Single-domain antibody variants against a Microbacterium DUF6907 protein

The target is a DUF6907 domain-containing protein from an unclassified Microbacterium, possibly represented here by a single domain.

Target sequence: MTLTNGRIDAPCPVWCTGDHDASKDRRLTHRSNPAAVAAVERRGRLEDGPSIAVTVDLIVGLEQSHSELWVWLGPEDDASRGMAISFESAQRLSRALAQTLESAQQS

Starting nanobody (VHH): QVQLQESGGGLVQAGGSLRLSCAASGSILSNYSPGWYRQAPGKQREFVAISRLRGTSIAGSVKGRFTISRDNAKNTVYLQMNSLEPEDTAVYYCNVQRYHLSYWGQGTQVTVSA

Predicted structure:
């Protein structure tokens, strides 16, 4: 039974860091330690001549509330360019990325 | 709720040093990316430094003079400011970020006299 009016607390997944309840909603949101990926981001279109390349750190992490499991991905210091996608969508993205990179390596 | 409290500001002569501290409530700093921003009168708030998951980033205008560090056991982040110039005069704000979460302190005044 919940400790608050109708709220149900799920046990922490093994990947949860345990720093819940930083929000004002009544749900516990579990979050992982994100993986950080050092990246070089091109700003501008290739058709417009020399592009500007900047370094960014991209994060990939898990978020869960009740049974809703989501993957967060985006720049560490610019949440407005991030997104949360379903776990299944993240799996499809991972496969598409691998296939795309493999195509680029064909001789 | 995450609460942040800055300290260590004050008046200092040009060429001097100050160390700012930001204490976070709870034991959460190890999971957040803490940073420092500043705002001079009549100007927009500008980035100073951030302690990222993979290292630190420092604004170009203060690179070589300012250093960010953290002590996760004390749940505190620091900004060491050396070789201070009058242009560094501003209110300095502590910030912590995690995913879409972002929390700010109330600021501490740093004044650098010529």
């Amino acid at each position: 039974m919940t400790l608050t009016n109708g709220r149900i607390d799920a046990p922490c997944p093994v990947w949860c860091t345990g720093d819940h309840d930083a929000s004002k909603d009544r749900r516990l949101t579990h979050r992982s330690n994100p993986a950080a990926v050092a990246a070089v981001e091109r700003r501008g279109r290739l058709e417009d001549g020399p592009s500007i390349a900047v370094t960014v750190d991209l994060i990939v992490g898990l978020e869960q509330s009740h049974s809703e499991l989501w993957v967060w991905l985006g720049p560490e210091d610019d949440a407005s360019r991030g997104m949360a996608i379903s776990f299944e969508s993240a799996q499809r993205l991972s496969r598409a990325l691998a296939q795309t990179l493999e195509s680029a390596q064909q001789s | 709720q995450v609460q942040l409290q800055e300290s260590g500001g004050g008046l200092v002569q040009a060429g001097g040093s100050l160390r700012l501290s930001c204490a976070a409530s709870g034991s959460i700093l190890s999971n957040y990316s803490p940073g420092w921003y500043r705002q001079a009168p009549g100007k927009q708030r500008e980035f100073v430094a951030i302690s990222r998951l993979r290292g630190t980033s420092i604004a170009g205008s203060v690179k070589g003079r300012f250093t960010i560090s953290r002590d996760n056991a004390k749940n505190t982040v620091y900004l060491q400011m050396n070789s201070l110039e009058p242009e560094d005069t501003a209110v300095y704000y502590c910030n912590v970020q995690r995913y879409h979460l972002s929390y700010w302190g109330q600021g501490t005044q740093v004044t650098v006299s010529a």

The site comprises strand residues, including A36, A38, D57, I59 and W72, and neighbouring loops that carry D19, D21, R31 and the acidic run E76 to D78. Both chains are numbered sequentially, without an antibody numbering scheme. All structures and outcomes below are computational predictions, untested by experiment. Each variant is made from, and compared with, the parent sequence, meaning the best design up to that point.

The first variant carries L101V in CDR3. The starting nanobody has no reliably modelled position on the target, so L101 has no assignable partners. Owing to L101V, the complex is predicted to weaken. The variant cannot be placed reliably either, leaving no structural explanation, and L101 stays.

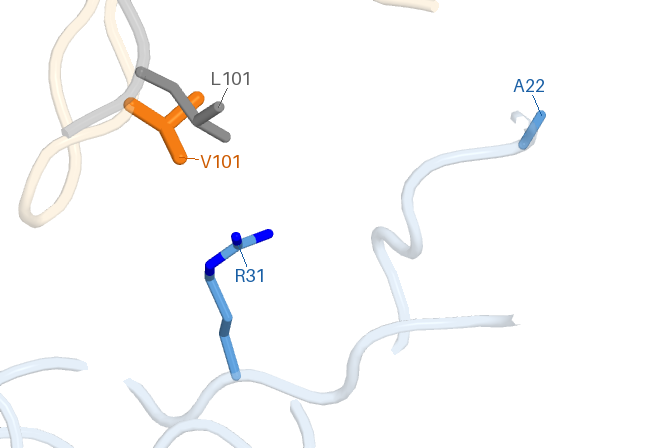
Binder edit L101V near target A22 and R31, with the old side chain gray, the new one orange and target residues blue. The close-ups each come from a single predicted structure, whose polar contacts are dashed; the discussion ignores those that don't recur across predictions.

S33A removes a hydroxyl from CDR1, at a position whose contacts are likewise undefined. Introducing S33A decreases the binder's predicted affinity. The binding mode remains unresolved, so the cause is unclear, and the serine is kept.

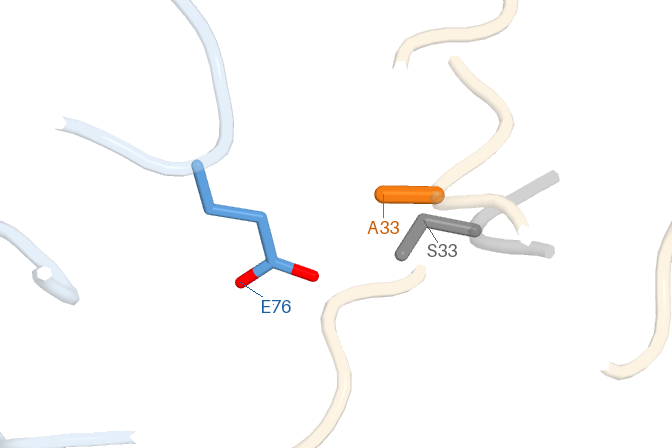
Binder edit S33A beside target E76.

R54L replaces a CDR2 arginine, also without known partners, with leucine. Judged against the parent sequence, R54L confers improved binding in the model. A defined complex now emerges, with L54 lying against target A36, V37, A38 and D57. This largely nonpolar strand surface probably suits a compact hydrocarbon side chain better than a long, charged one. R54L enters the parent sequence.

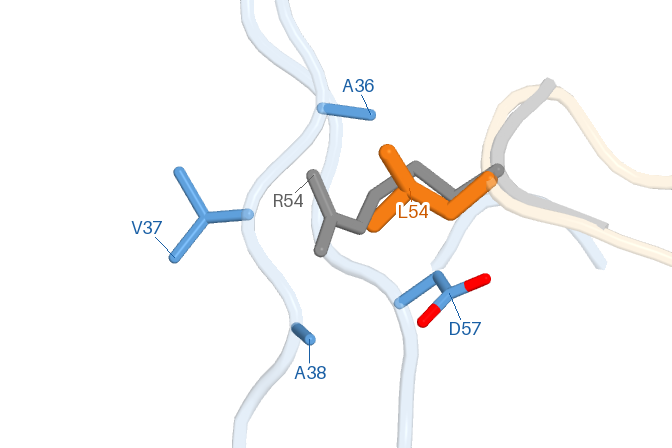
Binder edit R54L with target A36, V37, A38 and D57.

Y99S alters a CDR3 tyrosine that rests on target R31, P34, G61, E63 and W72 and hydrogen-bonds to S32 and the L62 backbone. With Y99S, the binder is predicted to grip the target far worse. The model no longer settles on an orientation, probably because serine cannot cover the surface that the ring occupied. The edit is discarded.

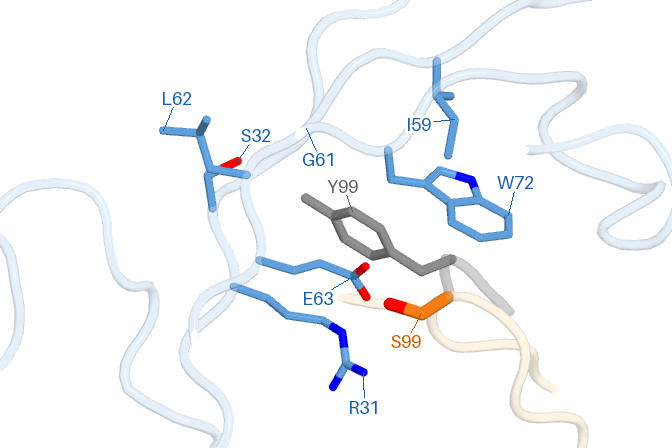
Binder edit Y99S, overlaid on the parent complex, with target R31, S32, E63 and W72.

L54H substitutes histidine for the leucine that contacts target A36, V37, A38 and D57. The binder bearing L54H is expected to engage the target far less tightly than the parent sequence does. Its placement becomes uncertain, as it was with arginine here, which suggests that this patch disfavors polar side chains. Leucine remains.

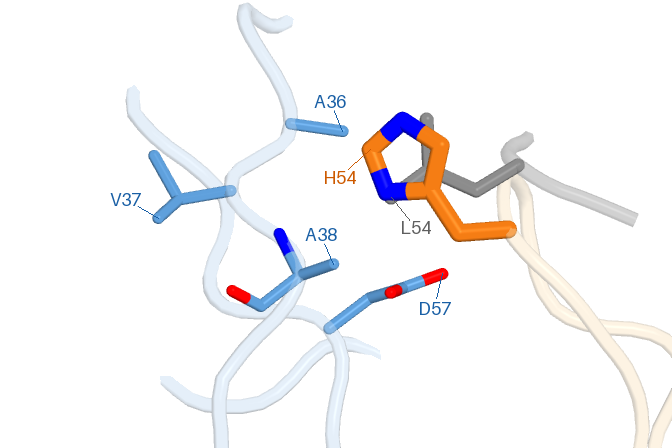
Binder edit L54H with target A36, V37, A38 and D57.

R98Q neutralizes a CDR3 arginine that forms a salt bridge with target D19, hydrogen-bonds to T17 and the S32 backbone, and lies against R31. Owing to R98Q, the modelled complex weakens greatly. No dependable binding mode survives. Glutamine is shorter and uncharged, and so presumably cannot replace the arginine's reach or its pairing with an acid. R98 is retained.

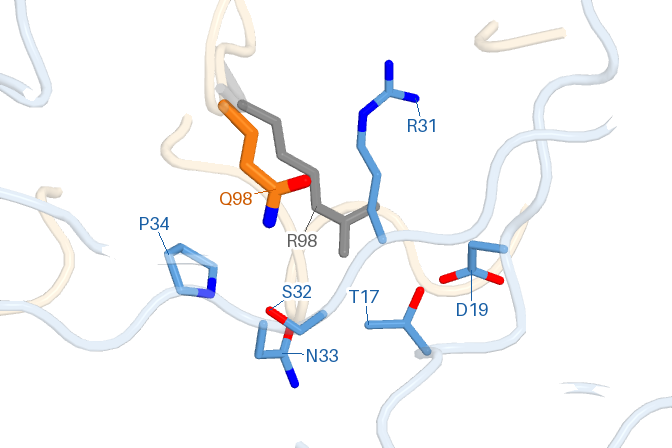
Binder edit R98Q with target T17, D19, R31 and S32.

R52K changes a CDR2 arginine that touches target D57 and E76 and forms a salt bridge with D77. Introducing R52K increases predicted affinity. The lysine still touches D57 and E76, but its salt bridge is now to D57. Binder S33 also comes against target E76, and binder I50 against D77. The slimmer cation may let neighbouring residues settle closer to the acidic loop. R52K is carried forward.

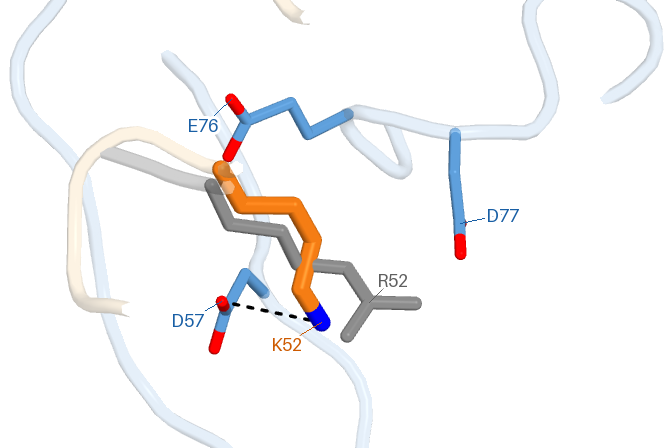
Binder edit R52K among target D57, E76 and D77.

L101V is next tested in the current parent sequence, where L101 rests against target R31. Judged against that parent, it confers diminished binding in the prediction. Valine only grazes R31, and binder I50 loses contact with target D77, although binder R98 gains a hydrogen bond to the R31 backbone. Valine is probably too short for this position. It has now fared worse in both backgrounds, and L101 stays.

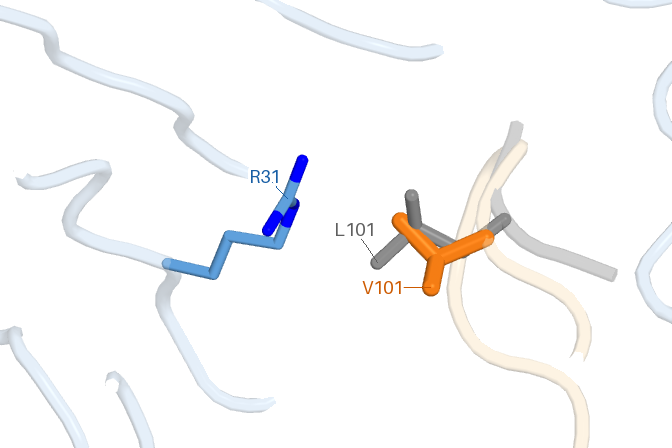
Binder edit L101V beside target R31.

Y99F removes the hydroxyl from the tyrosine that lies over target R31, P34 and W72 and hydrogen-bonds to S32 and L62. With Y99F, the modelled grip is about the same. Phenylalanine gives up those hydrogen bonds but preserves the packing and adds target I59. Elsewhere, binder R98 and H100 gain hydrogen bonds to the target R31 backbone and E63, respectively, while binder L54 leaves V37. Set beside Y99S, this suggests that nonpolar packing matters more here than the hydroxyl. The parent sequence is unchanged.

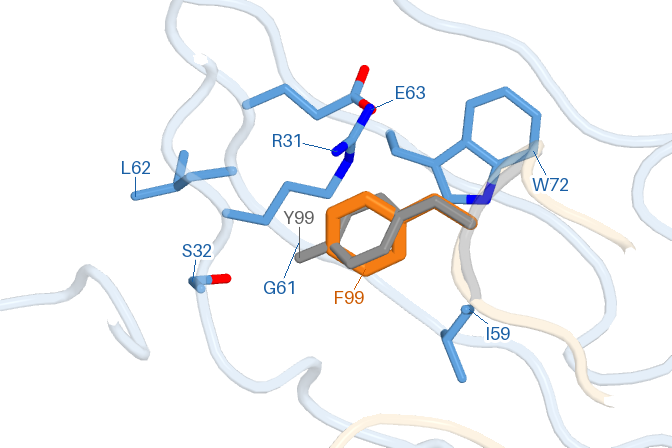
Binder edit Y99F with target R31, S32, I59, E63 and W72.

I50Y enlarges the CDR2 residue that sits against target D77. The binder bearing I50Y is predicted to engage the target less tightly than the parent sequence does. The tyrosine finds no lasting partner, and binder S33 and Q97 lose their packing on target E76 and D77, respectively. The larger ring may disturb the fit against the acidic loop. I50 is kept.

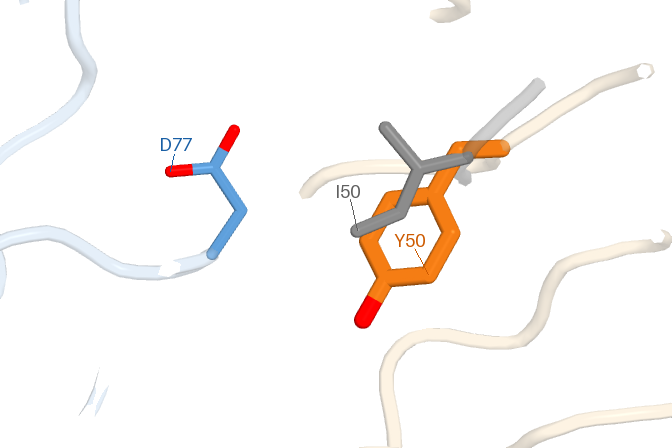
Binder edit I50Y near target D77.

L53Y replaces a CDR2 leucine that contacts target P34, A36 and E76 and hydrogen-bonds to E76 through its own backbone. After L53Y, the complex is computed to hold about as well as before. The tyrosine trades A36 for I59 and keeps the other contacts, while binder R98 gains a hydrogen bond to the target R31 backbone. The position seems to tolerate different hydrophobic shapes, perhaps because its hydrogen bond needs no side chain. The edit is not adopted.

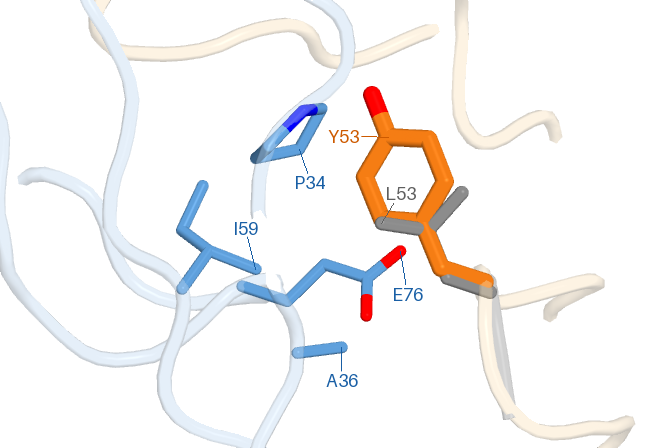
Binder edit L53Y with target P34, A36, I59 and E76.

The next variant combines Y99N and L101I. In the parent sequence, Y99 spans the target surface from R31 to W72, and L101 touches R31. Introducing the pair sharply decreases predicted affinity, and the binder can no longer be placed with confidence. A small polar residue at position 99 recalls Y99S, but the effects of these edits cannot be separated. Neither is kept.

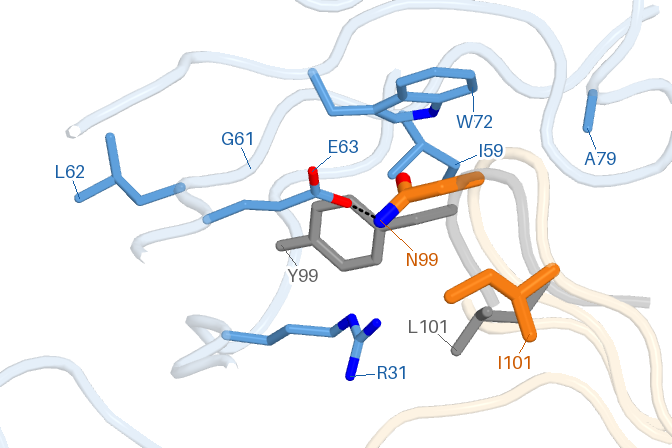
Binder edits Y99N and L101I with target R31, E63 and W72.

L53I and Y99P are also made together. Binder L53 lies on target P34, A36 and E76, and Y99 on R31, P34, G61, E63 and W72. Judged against the parent sequence, the pair confers improved binding in the model. The binder shifts on the target, with I53 preserving the leucine's contacts and P99 settling against target I59, W72, L73, G74 and G82. In CDR1, S30 gains a hydrogen bond to target D19, while N31 moves from D19 to target R31 and the S32 backbone. Binder L54 loses V37. Proline offers a nonpolar ring, which serine and asparagine lack, and may stiffen CDR3, but neither edit is tested alone, so the gain belongs to the pair. Both join the parent sequence.

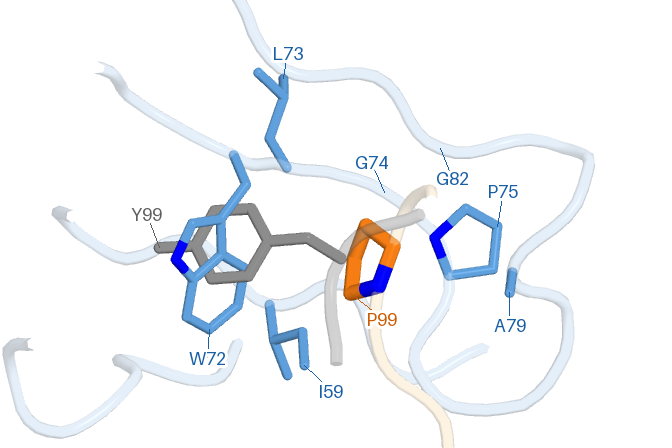
Binder edit Y99P with target I59, W72, L73, G74 and G82, the earlier binder overlaid on the new pose.

Q97R alters a CDR3 glutamine that rests on target D77 and hydrogen-bonds to the backbone of D78 and A79. With Q97R, the predicted grip is far worse. Arginine still touches D77 and bonds to its backbone, but loses the D78 and A79 bonds and forms no salt bridge. Despite the surrounding acids, this spot appears to need an amide of the right length more than a positive charge. Q97 remains.

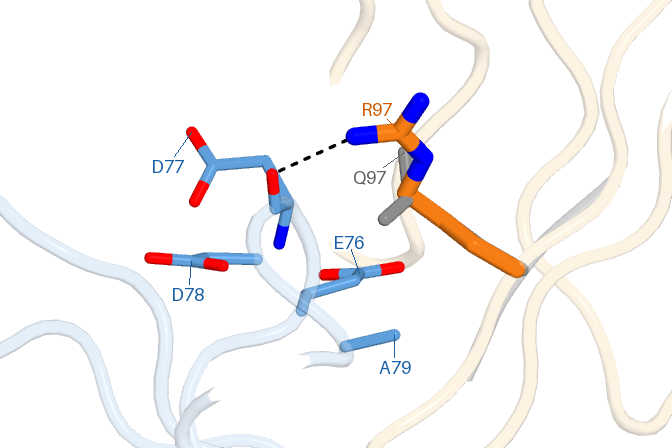
Binder edit Q97R along the target loop from E76 to A79.

S27A removes the hydroxyl from a CDR1 serine that contacts target D19. The binder bearing S27A is expected to engage the target more tightly than the parent sequence does. The alanine only brushes target D21, but binder G26 forms a main-chain hydrogen bond with target A22, and binder I28 packs against D19 and bonds through its backbone to D21. Binder N31 loses its bond to the target S32 backbone, and binder R98 its salt bridge with E63. The benefit is probably indirect, arising from a better-seated CDR1. S27A is carried forward.

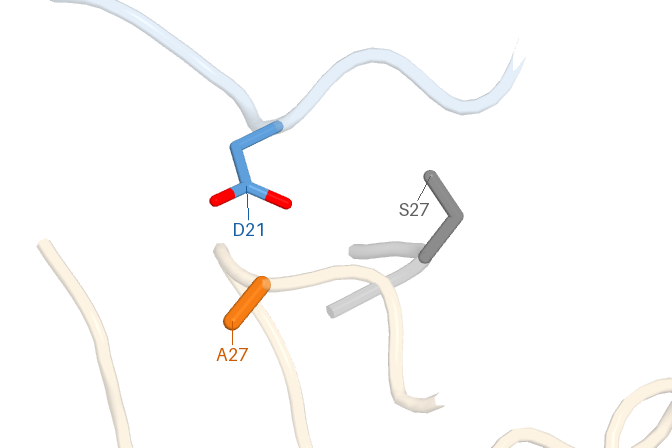
Binder edit S27A near target D21, the earlier binder overlaid on the new pose.

Y32E replaces a CDR1 tyrosine that both packs against and hydrogen-bonds to target D21. Owing to Y32E, the complex is predicted to weaken greatly. The glutamate makes no persistent contact, and binder G26, I28 and N31 lose hydrogen bonds to target A22, D21 and the D19 backbone, respectively, although binder R98 regains its salt bridge with E63. Loss of the ring and repulsion from the aspartates probably combine to unseat CDR1. The edit is discarded.

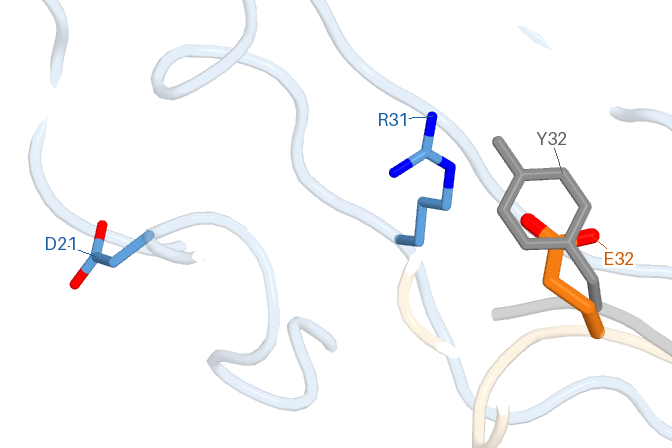
Binder edit Y32E with target D21 and R31.

The best design overall carries S27A, R52K, L53I, R54L and Y99P. It is predicted to bind far better than the starting nanobody, with a confidently modelled interface.

Final sequence: QVQLQESGGGLVQAGGSLRLSCAASGAILSNYSPGWYRQAPGKQREFVAISKILGTSIAGSVKGRFTISRDNAKNTVYLQMNSLEPEDTAVYYCNVQRPHLSYWGQGTQVTVSA

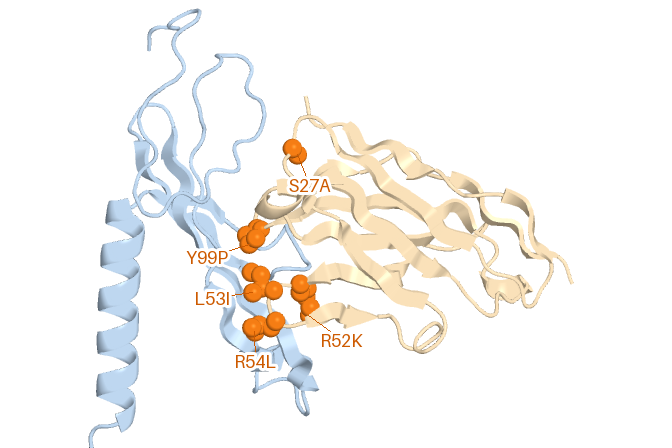
The final complex, with the target pale blue, the binder pale orange and side chains that differ from the start as orange spheres.

The predictions favor nonpolar side chains against the target's strands: binder L54 on A36 and A38, I53 on P34, A36 and I59, and P99, introduced together with I53, on I59 and W72. Around these, they favor closely fitted polar contacts. Binder K52 pairs with target D57, S33 bonds to E76, Q97 bonds to the backbone of D78 and A79, and H100 makes a main-chain bond to A79 while packing on M83 and A84. CDR1 follows the target's D19 to A22 loop through its backbone and the S30, N31 and Y32 side chains, with alanine preferred to serine at 27. Arginine is favored over glutamine at binder position 98, although that comparison precedes the shift in pose, and R98 ends up on target W72, near the like charge of R31.

The predictions disfavor polar residues at binder position 54, small polar residues at 99, tyrosine at 50, valine at 101, alanine at 33 and an acid at 32. Although the site is acidic, added positive charge is not reliably rewarded: arginine fares worse than leucine at 54 and far worse than glutamine at 97.